# Side-chain swaps in a nanobody against lumazine synthase

The target was 6,7-dimethyl-8-ribityllumazine synthase from Protochlamydia amoebophila.

Target sequence: MKEYKGKLNISKARIGIVISRFNETITKNLLEGSLDELERYGISTQNLPVAWVPGAFEIPLIAKQMALSGEFDAIICLGAIIRGTTPHFDYVASQSAAGILNVSLEINLPVVFGILTTDTVEQAMERSGVKMGNKGREAVQTAIEMIDLTDQLSLLRNHPHSSTANNTSVCK

Starting nanobody, numbered sequentially: QLQLVESGGGLVQAGGSMRLSCAASGSISNYIMGWHRQAPGKQRELVAAIIRSNTRYDDSVKGRFTISRDNTKNTVYLQMNSLKVEDTAVYYCARSSRTPYFLDYWGQGTQVTVSS

The two are predicted to dock like this:
């Protein structure tokens, strides 16, 4: 049996963050947790790209643009979607999650779902640094593990694009 | 556009050693850097690859070849020890994204000839 497990020892990963302003008190707590955890892994946050979007529905588009830049090893998506009295919650939660998954699968890049989807504000507060941990910190741990796991698996490509790779130093 | 320039190839006796270098015109620190080789009449094959702290070697070179990198010089190396005649090939340096969505970059290659 050959097992592949991501190590939590990467200190030079390029991380981008997409974060929703909706429920900003909560999402700022998520961001703070993410930034602190990145520093604990030795990843500087001084120039770390953070893109603010109005709501969680806008996250997948910006995550895709960041992923397509080729400048990141993982993207962390932060947000808080709290159930209200209309079906709006269900649409935003399901489509945000689906969009994030689709970006990750299309680009073949870790795009981490660090979005709280809860029935109450209290539940969201509890998971953003109040007694029940911080989803933003957990999202960094997931990103680091997935980067190393995908690094290991990327080396299994027998010959990356050998049949199509013919480019040289010539710029067009 | 990224440029990769291999150097260090040449003629060597079987059992000898040789170090190849690949200088990149841009950053390599978060990319898969690899050495591939193509012997006459054969397809190009992976020899060794490295991404951050992870490496992979073809079974035919394990224990004899070592890939390494110097991110501050944007240079990747292949140390080849205990060379065999079957190691004779053109050796190519490549930079690959971790995702196949983006194109790979290849050098022009350097000839390694192992004489018996």
């Amino acid at each position: 049996m050959k097992e592949y497990k991501g190590k939590l020892n990467i200190s030079k990963a390029r991380i981008g963050i997409v974060i929703s302003r909706f429920n900003e008190t909560i999402t700022k707590n998520l961001l703070e947790g993410s930034l602190d955890e990145l520093e604990r892994y030795g990843i500087s946050t001084q120039n770390l790209p953070v893109a603010w979007v109005p709501g969680a529905f806008e996250i997948p588009l910006i995550a895709k643009q960041m992923a397509l830049s080729g400048e990141f090893d993982a993207i962390i998506c932060l947000g808080a979607i709290i159930r209200g009295t209309t079906p709006h919650f269900d649409y935003v939660a399901s489509q945000s999650a689906a969009g994030i998954l689709n970006v990750s699968l299309e680009i073949n890049l870790p795009v981490v779902f660090g979005i709280l989807t809860t029935d109450t504000v209290e539940q969201a507060m509890e998971r953003s640094g109040v007694k029940m941990g911080n989803k933003g910190r957990e999202a960094v741990q997931t990103a680091i593990e997935m980067i190393d796991l995908t690094d290991q698996l990327s080396l299994l490509r027998n010959h990356p694009h050998s049949s199509t790779a013919n480019n040289t130093s010539v710029c067009k | 556009q990224l440029q990769l320039v291999e150097s260090g190839g040449g003629l060597v006796q079987a059992g000898g050693s040789m170090r190849l270098s690949c200088a990149a015109s841009g950053s390599i620190s978060n990319y898969i850097m690899g050495w591939h080789r193509q012997a006459p009449g054969k397809q190009r094959e992976l020899v060794a690859a490295i991404i951050r702290s992870n490496t992979r070697y073809d079974d035919s070179v394990k224990g004899r070849f070592t890939i390494s990198r110097d991110n501050t010089k944007n240079t990747v190396y292949l140390q080849m020890n205990s060379l065999k005649v079957e190691d004779t090939a053109v050796y190519y340096c490549a930079r690959s994204s971790r995702t196949p969505y983006f194109l790979d970059y290849w050098g022009q290659g350097t000839q390694v000839t192992v004489s018996s």

Every structure and binding effect described here was a computational prediction rather than a measurement.

## CDR2 and CDR3 around target Asp73 and Ile107

The first variant, Arg52→Leu, replaced a nanobody CDR2 arginine that lay against target Ile10 and formed salt bridges with target Asp73 and Asp151. The takeaway was that predicted binding deteriorated sharply, and the starting nanobody remained the parent sequence. The variant could not be placed reliably, suggesting that pairing with the two carboxylates had anchored the loop.

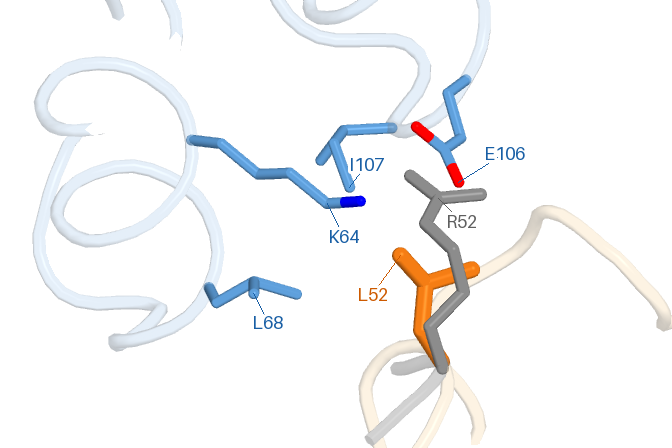
Arg52→Leu near target Leu68 and Ile107, with the old binder overlaid on the new pose (old side chain gray, new orange, target residues blue). Dashes in these pictures mark polar contacts in a single prediction; only those that persist from model to model count as bonds in the text.

Tyr101→Met altered a CDR3 residue resting on target Leu68 and Ile107. According to the structural model, binding was essentially unaffected, and the swap was not kept. Methionine reached the same residues, so this hydrophobic contact apparently needed no aromatic ring.

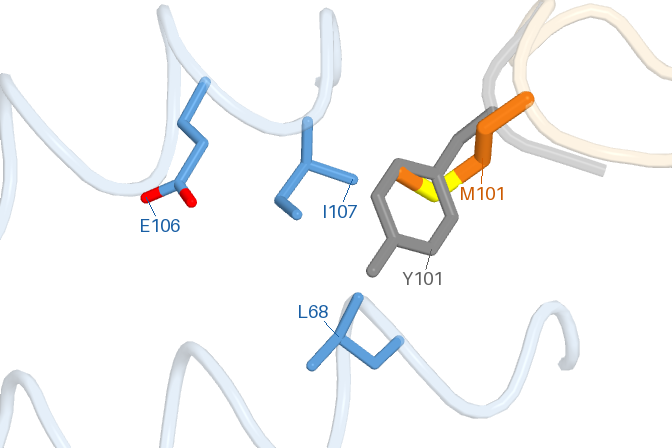
Tyr101→Met beside target Leu68, Glu106 and Ile107.

Arg98→Met removed a CDR3 charge that paired with target Asp73 and Asp151 and hydrogen-bonded to target Thr150. The computed verdict was neutral for binding, and the parent sequence stood. Methionine lay against target Thr150 and Ser154 in a shifted pose, where new packing may have offset the lost salt bridges.

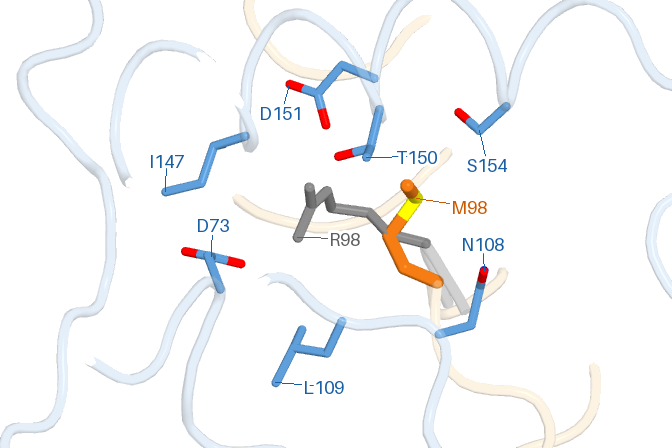
Arg98→Met among target Asp73, Thr150, Asp151 and Ser154.

Ile32→Val, Pro100→Arg and Phe102→Leu changed a CDR1 contact with target Ser154 and CDR3 contacts with target Asn108, Leu68 and Gly70. Affinity was estimated to be close to that of the parent sequence, which was retained. Both new CDR3 residues met target Ser169, perhaps compensating as nanobody Arg98 lost its salt bridge to target Asp151.

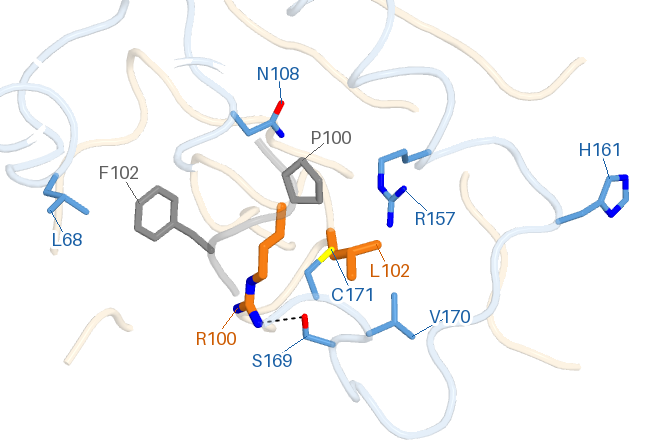
Pro100→Arg and Phe102→Leu with target Arg157, Ser169 and Cys171.

Ala49→Leu, Arg56→Leu and Tyr101→Leu came next. In CDR2, Ala49 had grazed target Leu155 and Arg56 had hydrogen-bonded to the target backbone at Leu155 and Leu156, while the tyrosine met target Leu68 and Ile107. The nanobody ended up binding slightly worse in the prediction, and the swaps were dropped. Both CDR2 leucines contacted target Leu155, but leucine cannot replace arginine's hydrogen bonds, and CDR3 packing also loosened; either loss could have mattered.

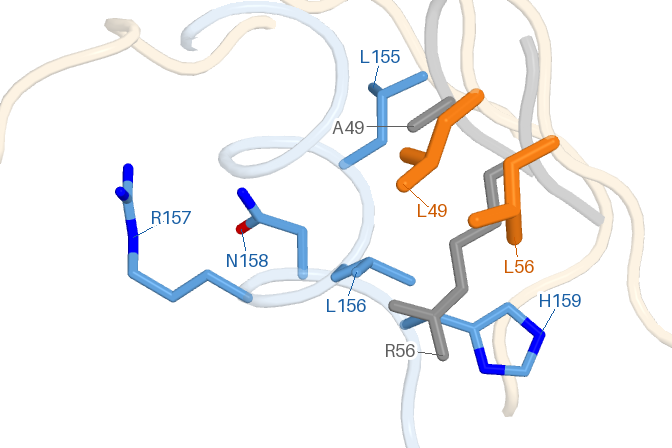
Arg56→Leu and Ala49→Leu along target Leu155 to His159.

Thr55→Ile, Arg98→Lys and Pro100→Arg changed, respectively, a marginal CDR2 contact with target Leu155, salt bridges to target Asp73 and Asp151, and packing against target Asn108. The upshot was slightly improved predicted binding, and this variant became the parent sequence. The isoleucine stayed marginal, the lysine paired with target Glu71, and the new arginine took up target Asp73 despite the nearby positive charge of target Arg14. Rearranged charge pairing may have helped, although no swap was isolated.

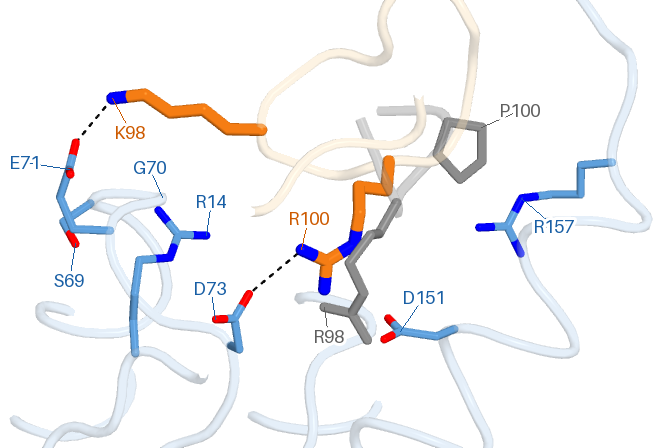
Arg98→Lys and Pro100→Arg near target Arg14, Glu71 and Asp73, with the old binder overlaid on the new pose.

## The target's Asp148–Leu155 helix and Asn108 loop

Ile51→Asn, Tyr101→Trp and Phe102→Asn replaced a CDR2 residue lying on target Asp151 and Leu155, and CDR3 residues now touching target Asn108 and His161. In the model, the combination greatly decreased binding and was discarded. Nanobody Asn51 hydrogen-bonded to target Asp151 and Ser154, and both CDR3 replacements also found partners, but nanobody Asn54 lost its bonds to target Lys7 and Asp148. The new bonds may not have repaid the cost of removing water from two amides.

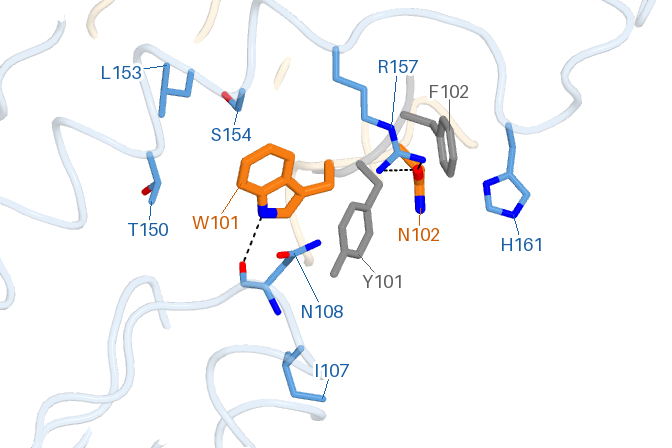
Tyr101→Trp and Phe102→Asn with target Asn108, Arg157 and His161.

Ser53→Tyr and Asn54→Leu in CDR2 accompanied Leu103→Met in CDR3. Only the asparagine had been firmly engaged, hydrogen-bonding to target Lys7 and Asp148. The computed verdict was destabilizing for binding, so none was kept. The tyrosine bonded to target Asp148, the new leucine lay along the helix, and the methionine reached target His159. Losing the asparagine's polar contacts possibly outweighed these additions.

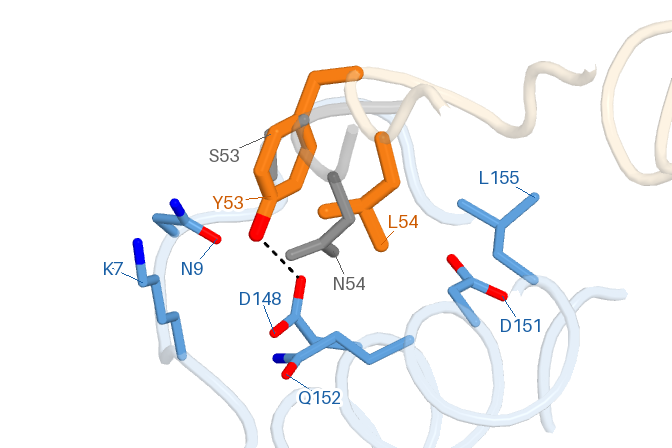
Asn54→Leu and Ser53→Tyr near target Lys7, Asp148 and Gln152.

Tyr101→Gly removed a side chain that rested against target Asn108 and hydrogen-bonded to it. The variant's affinity was estimated to be higher than that of the parent sequence, which it replaced. Glycine only brushed target Arg157, but nanobody Thr99 gained a hydrogen bond to target Arg14, while nanobody Arg100 escaped that residue's like charge and bonded to target Thr150. A smaller, more flexible residue probably let its neighbours settle more favourably.

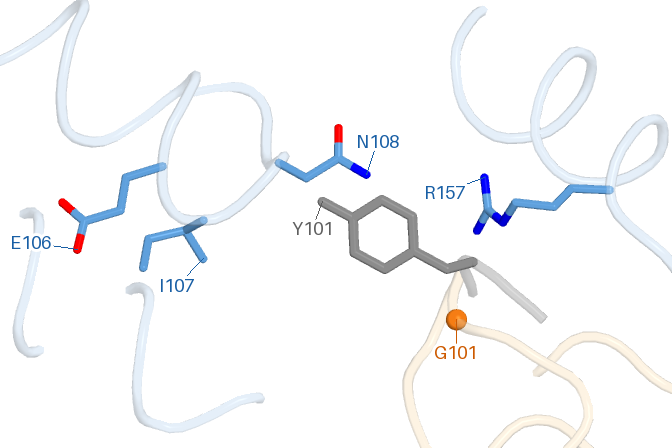
Tyr101→Gly beside target Ile107, Asn108 and Arg157.

Ile51→Leu, Asn54→His and Arg100→Pro all altered contacts with the helix: isoleucine with target Asp151 and Leu155, asparagine with target Asp148 and Gln152, and arginine with target Thr150, Asp151 and Ser154. As for this combination, the nanobody ended up binding better in the model, and all three were carried forward. Leucine and histidine kept those helix partners, proline returned to target Asn108, and nanobody Lys98 gained hydrogen bonds to target Ile147 and Thr150. Removing the arginine may have freed that site for lysine, though credit could not be assigned to one swap.

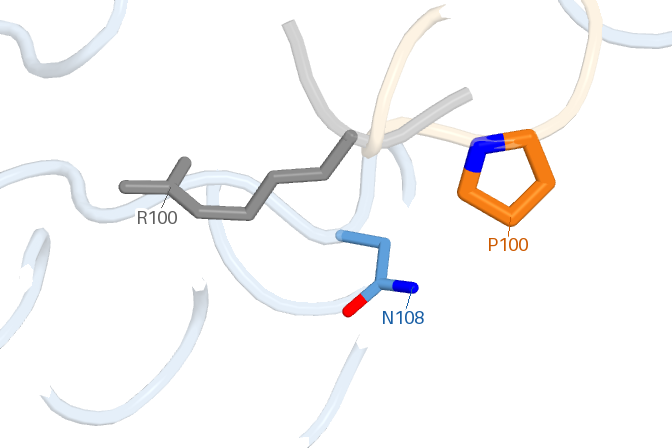
Arg100→Pro beside target Asn108, with the old binder overlaid on the new pose.

## Target Leu155 and the surrounding loops

Leu51→His changed the residue seated on target Asp151 and Leu155. The takeaway was that predicted binding deteriorated, so leucine stayed. Histidine kept both contacts and added a hydrogen bond to the aspartate, which suggested that nonpolar character mattered more here than an extra polar bond.

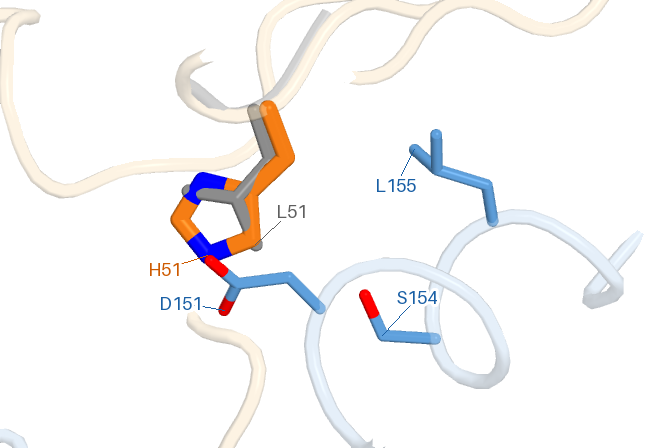
Leu51→His against target Asp151, Ser154 and Leu155.

Arg56→Lys shortened the side chain that lay on target Leu155 and Leu156 and bonded to their backbone. According to the model, binding was little affected, and arginine was retained. Lysine held target Leu155 and added a bond to target Asn158, so another long, positive hydrogen-bond donor seemed sufficient.

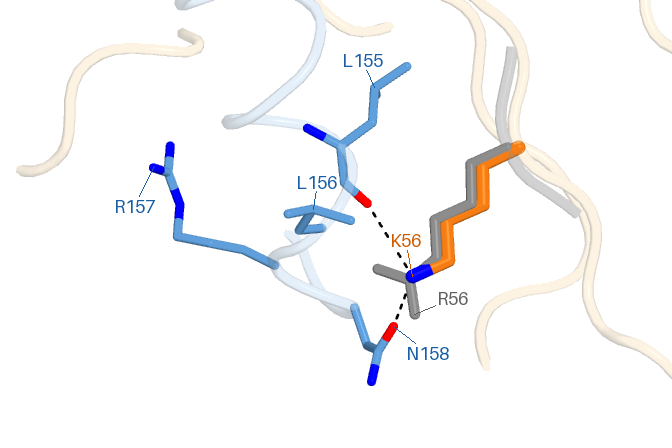
Arg56→Lys with target Leu155, Leu156 and Asn158.

Ser97→Glu, Gly101→Val and Phe102→Tyr all fell in CDR3, where serine skimmed target Arg157, glycine had no stable partner, and phenylalanine covered target Leu68 to Gly70. The prediction judged them destabilizing for binding, and they were set aside. Tyrosine bonded to the target backbone at Ala67, Leu68 and Gly70, glutamate bonded only through its backbone, and valine made little contact. Losing glycine's flexibility was one plausible cause.

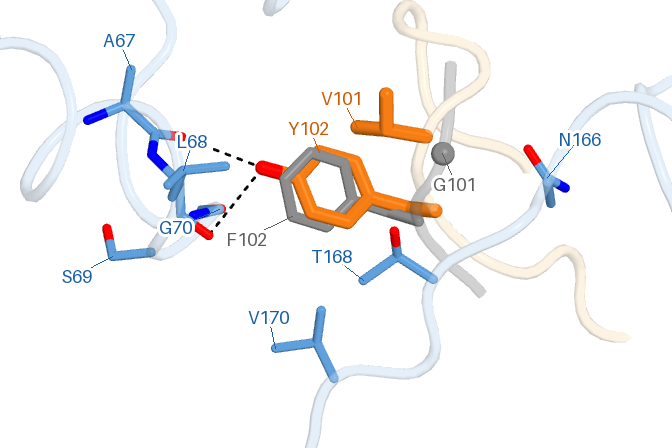
Phe102→Tyr and Gly101→Val near target Ala67, Leu68, Gly70 and Asn166.

Ser29→Glu, Leu51→Met and Phe102→Pro changed an unengaged CDR1 serine, the leucine on target Asp151 and Leu155, and the ring over target Leu68 to Gly70. Estimated affinity stayed close to that of the parent sequence, which remained in place. Glutamate paired with target Lys12, methionine preserved the helix packing, and proline made no lasting contact. The gain and loss may have cancelled.

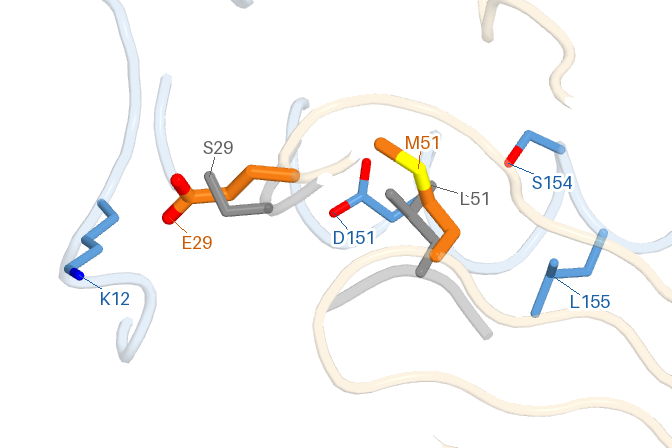
Leu51→Met and Ser29→Glu with target Lys12, Asp151 and Leu155.

Leu51→Lys put a positive charge where leucine met target Asp151 and Leu155. The nanobody ended up binding far worse in the prediction, and the swap was rejected. Lysine formed a salt bridge with that aspartate, but nanobody Arg52 left target Ile10 and nanobody Arg56 lost its bond to target Leu156. Since the aspartate already had positive partners in the parent sequence, another charge probably cost more to bury than it returned.

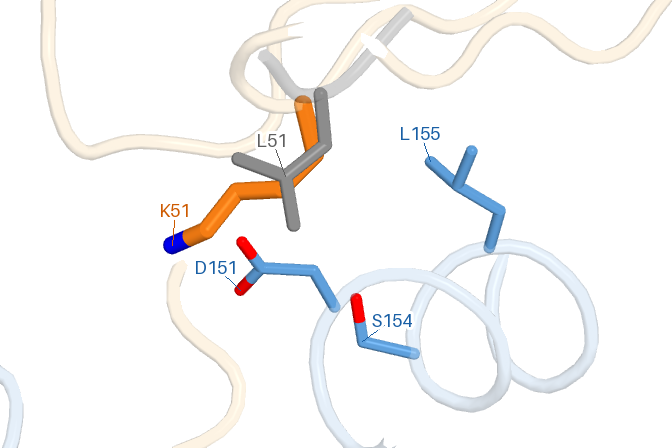
Leu51→Lys against target Asp151, Ser154 and Leu155.

## Target Arg14, Thr150 and Asn108, and the helix end

Asn30→Gln lengthened a CDR1 amide resting on target Arg14. The upshot was that predicted binding held steady, and the swap was not adopted. Glutamine kept the same contact, suggesting tolerance for either length.

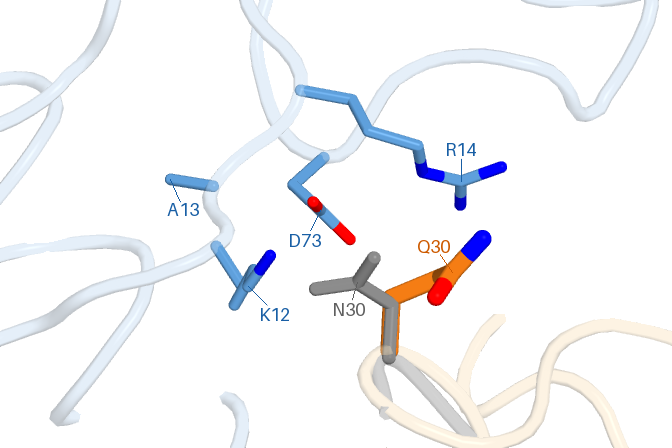
Asn30→Gln near target Lys12, Arg14 and Asp73.

Lys98→Arg restored the original residue where lysine now paired with target Asp151, bonded to target Ile147 and Thr150, and packed along the helix. According to the model, this slightly decreased binding, so lysine remained. Arginine kept those polar bonds and reached target Asp73, but the helix packing was lost, as were the bonds from nanobody Arg56 to the target backbone. The broader head group may have fitted this arrangement less comfortably.

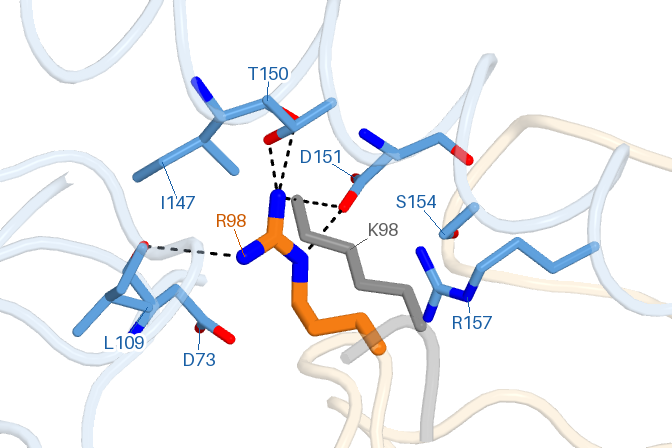
Lys98→Arg among target Asp73, Ile147, Thr150 and Asp151.

Pro100→Gln replaced the ring lying against target Asn108. The computed verdict was neutral for binding, and proline stayed. Glutamine only grazed target Ile107 and Arg157, implying that the proline's contact contributed little.

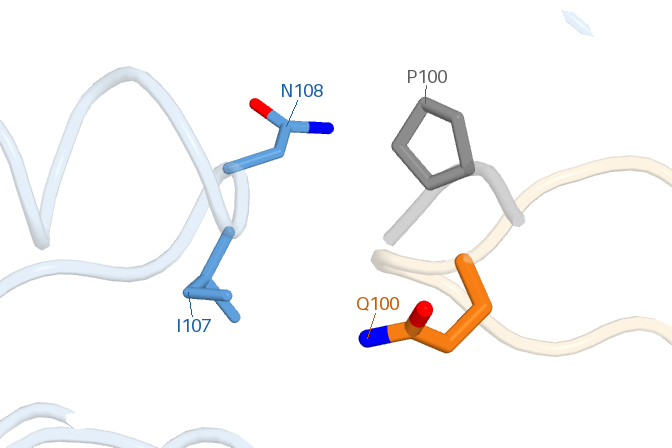
Pro100→Gln beside target Ile107 and Asn108.

Ile32→Val, Arg56→Tyr and Phe102→Leu altered, respectively, packing on target Leu155, hydrogen bonds to the target backbone at Leu155 and Leu156, and cover over target Leu68 to Gly70. Affinity was estimated to be far lower than that of the parent sequence, which was kept. Valine held its contact, tyrosine turned to target His159, and leucine had no stable partner. Because the valine and leucine swaps had appeared in an earlier neutral variant, losing the arginine was the likeliest cause, though it was not isolated.

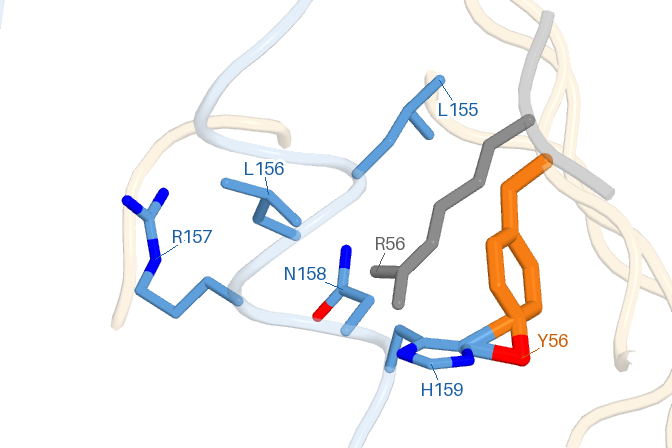
Arg56→Tyr along target Leu155 to His159.

## What the target wanted from a binder

The best design combined Ile51→Leu, Asn54→His, Thr55→Ile, Arg98→Lys and Tyr101→Gly, with nanobody Pro100 restored. It was predicted to bind far better than the starting nanobody, through a confidently modelled interface.

Final sequence: QLQLVESGGGLVQAGGSMRLSCAASGSISNYIMGWHRQAPGKQRELVAAILRSHIRYDDSVKGRFTISRDNTKNTVYLQMNSLKVEDTAVYYCARSSKTPGFLDYWGQGTQVTVSS

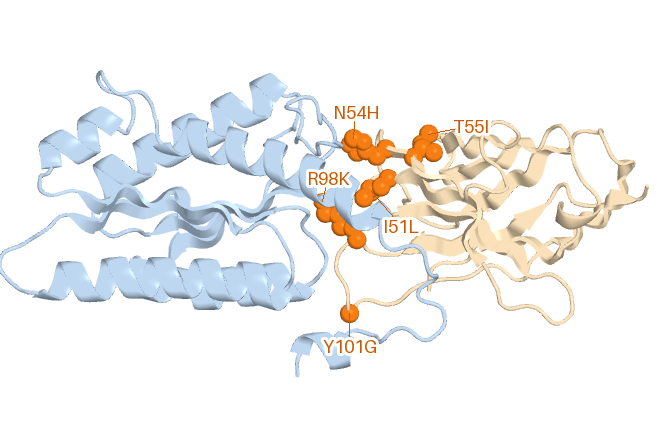
The final complex, with the target pale blue, the nanobody pale orange and side chains differing from the start as orange spheres.

The predictions favoured an interface centred on the target helix bearing Asp151 and Leu155. On the nanobody, this meant Arg52 pairing with the target's aspartates, a nonpolar side chain such as leucine at position 51, and arginine or lysine at 56 to bond with the backbone at the helix end. In CDR3 they favoured glycine at 101 and, narrowly and in the final context, lysine over arginine at 98, whereas positions 30 and 100 tolerated glutamine.

They disfavoured replacing nanobody Arg52 with leucine and placing polar or charged residues at 51, even when these gained a hydrogen bond or salt bridge. Less certainly, since the evidence came from combined swaps, they also disfavoured leucine or tyrosine at 56 and leucine at 54.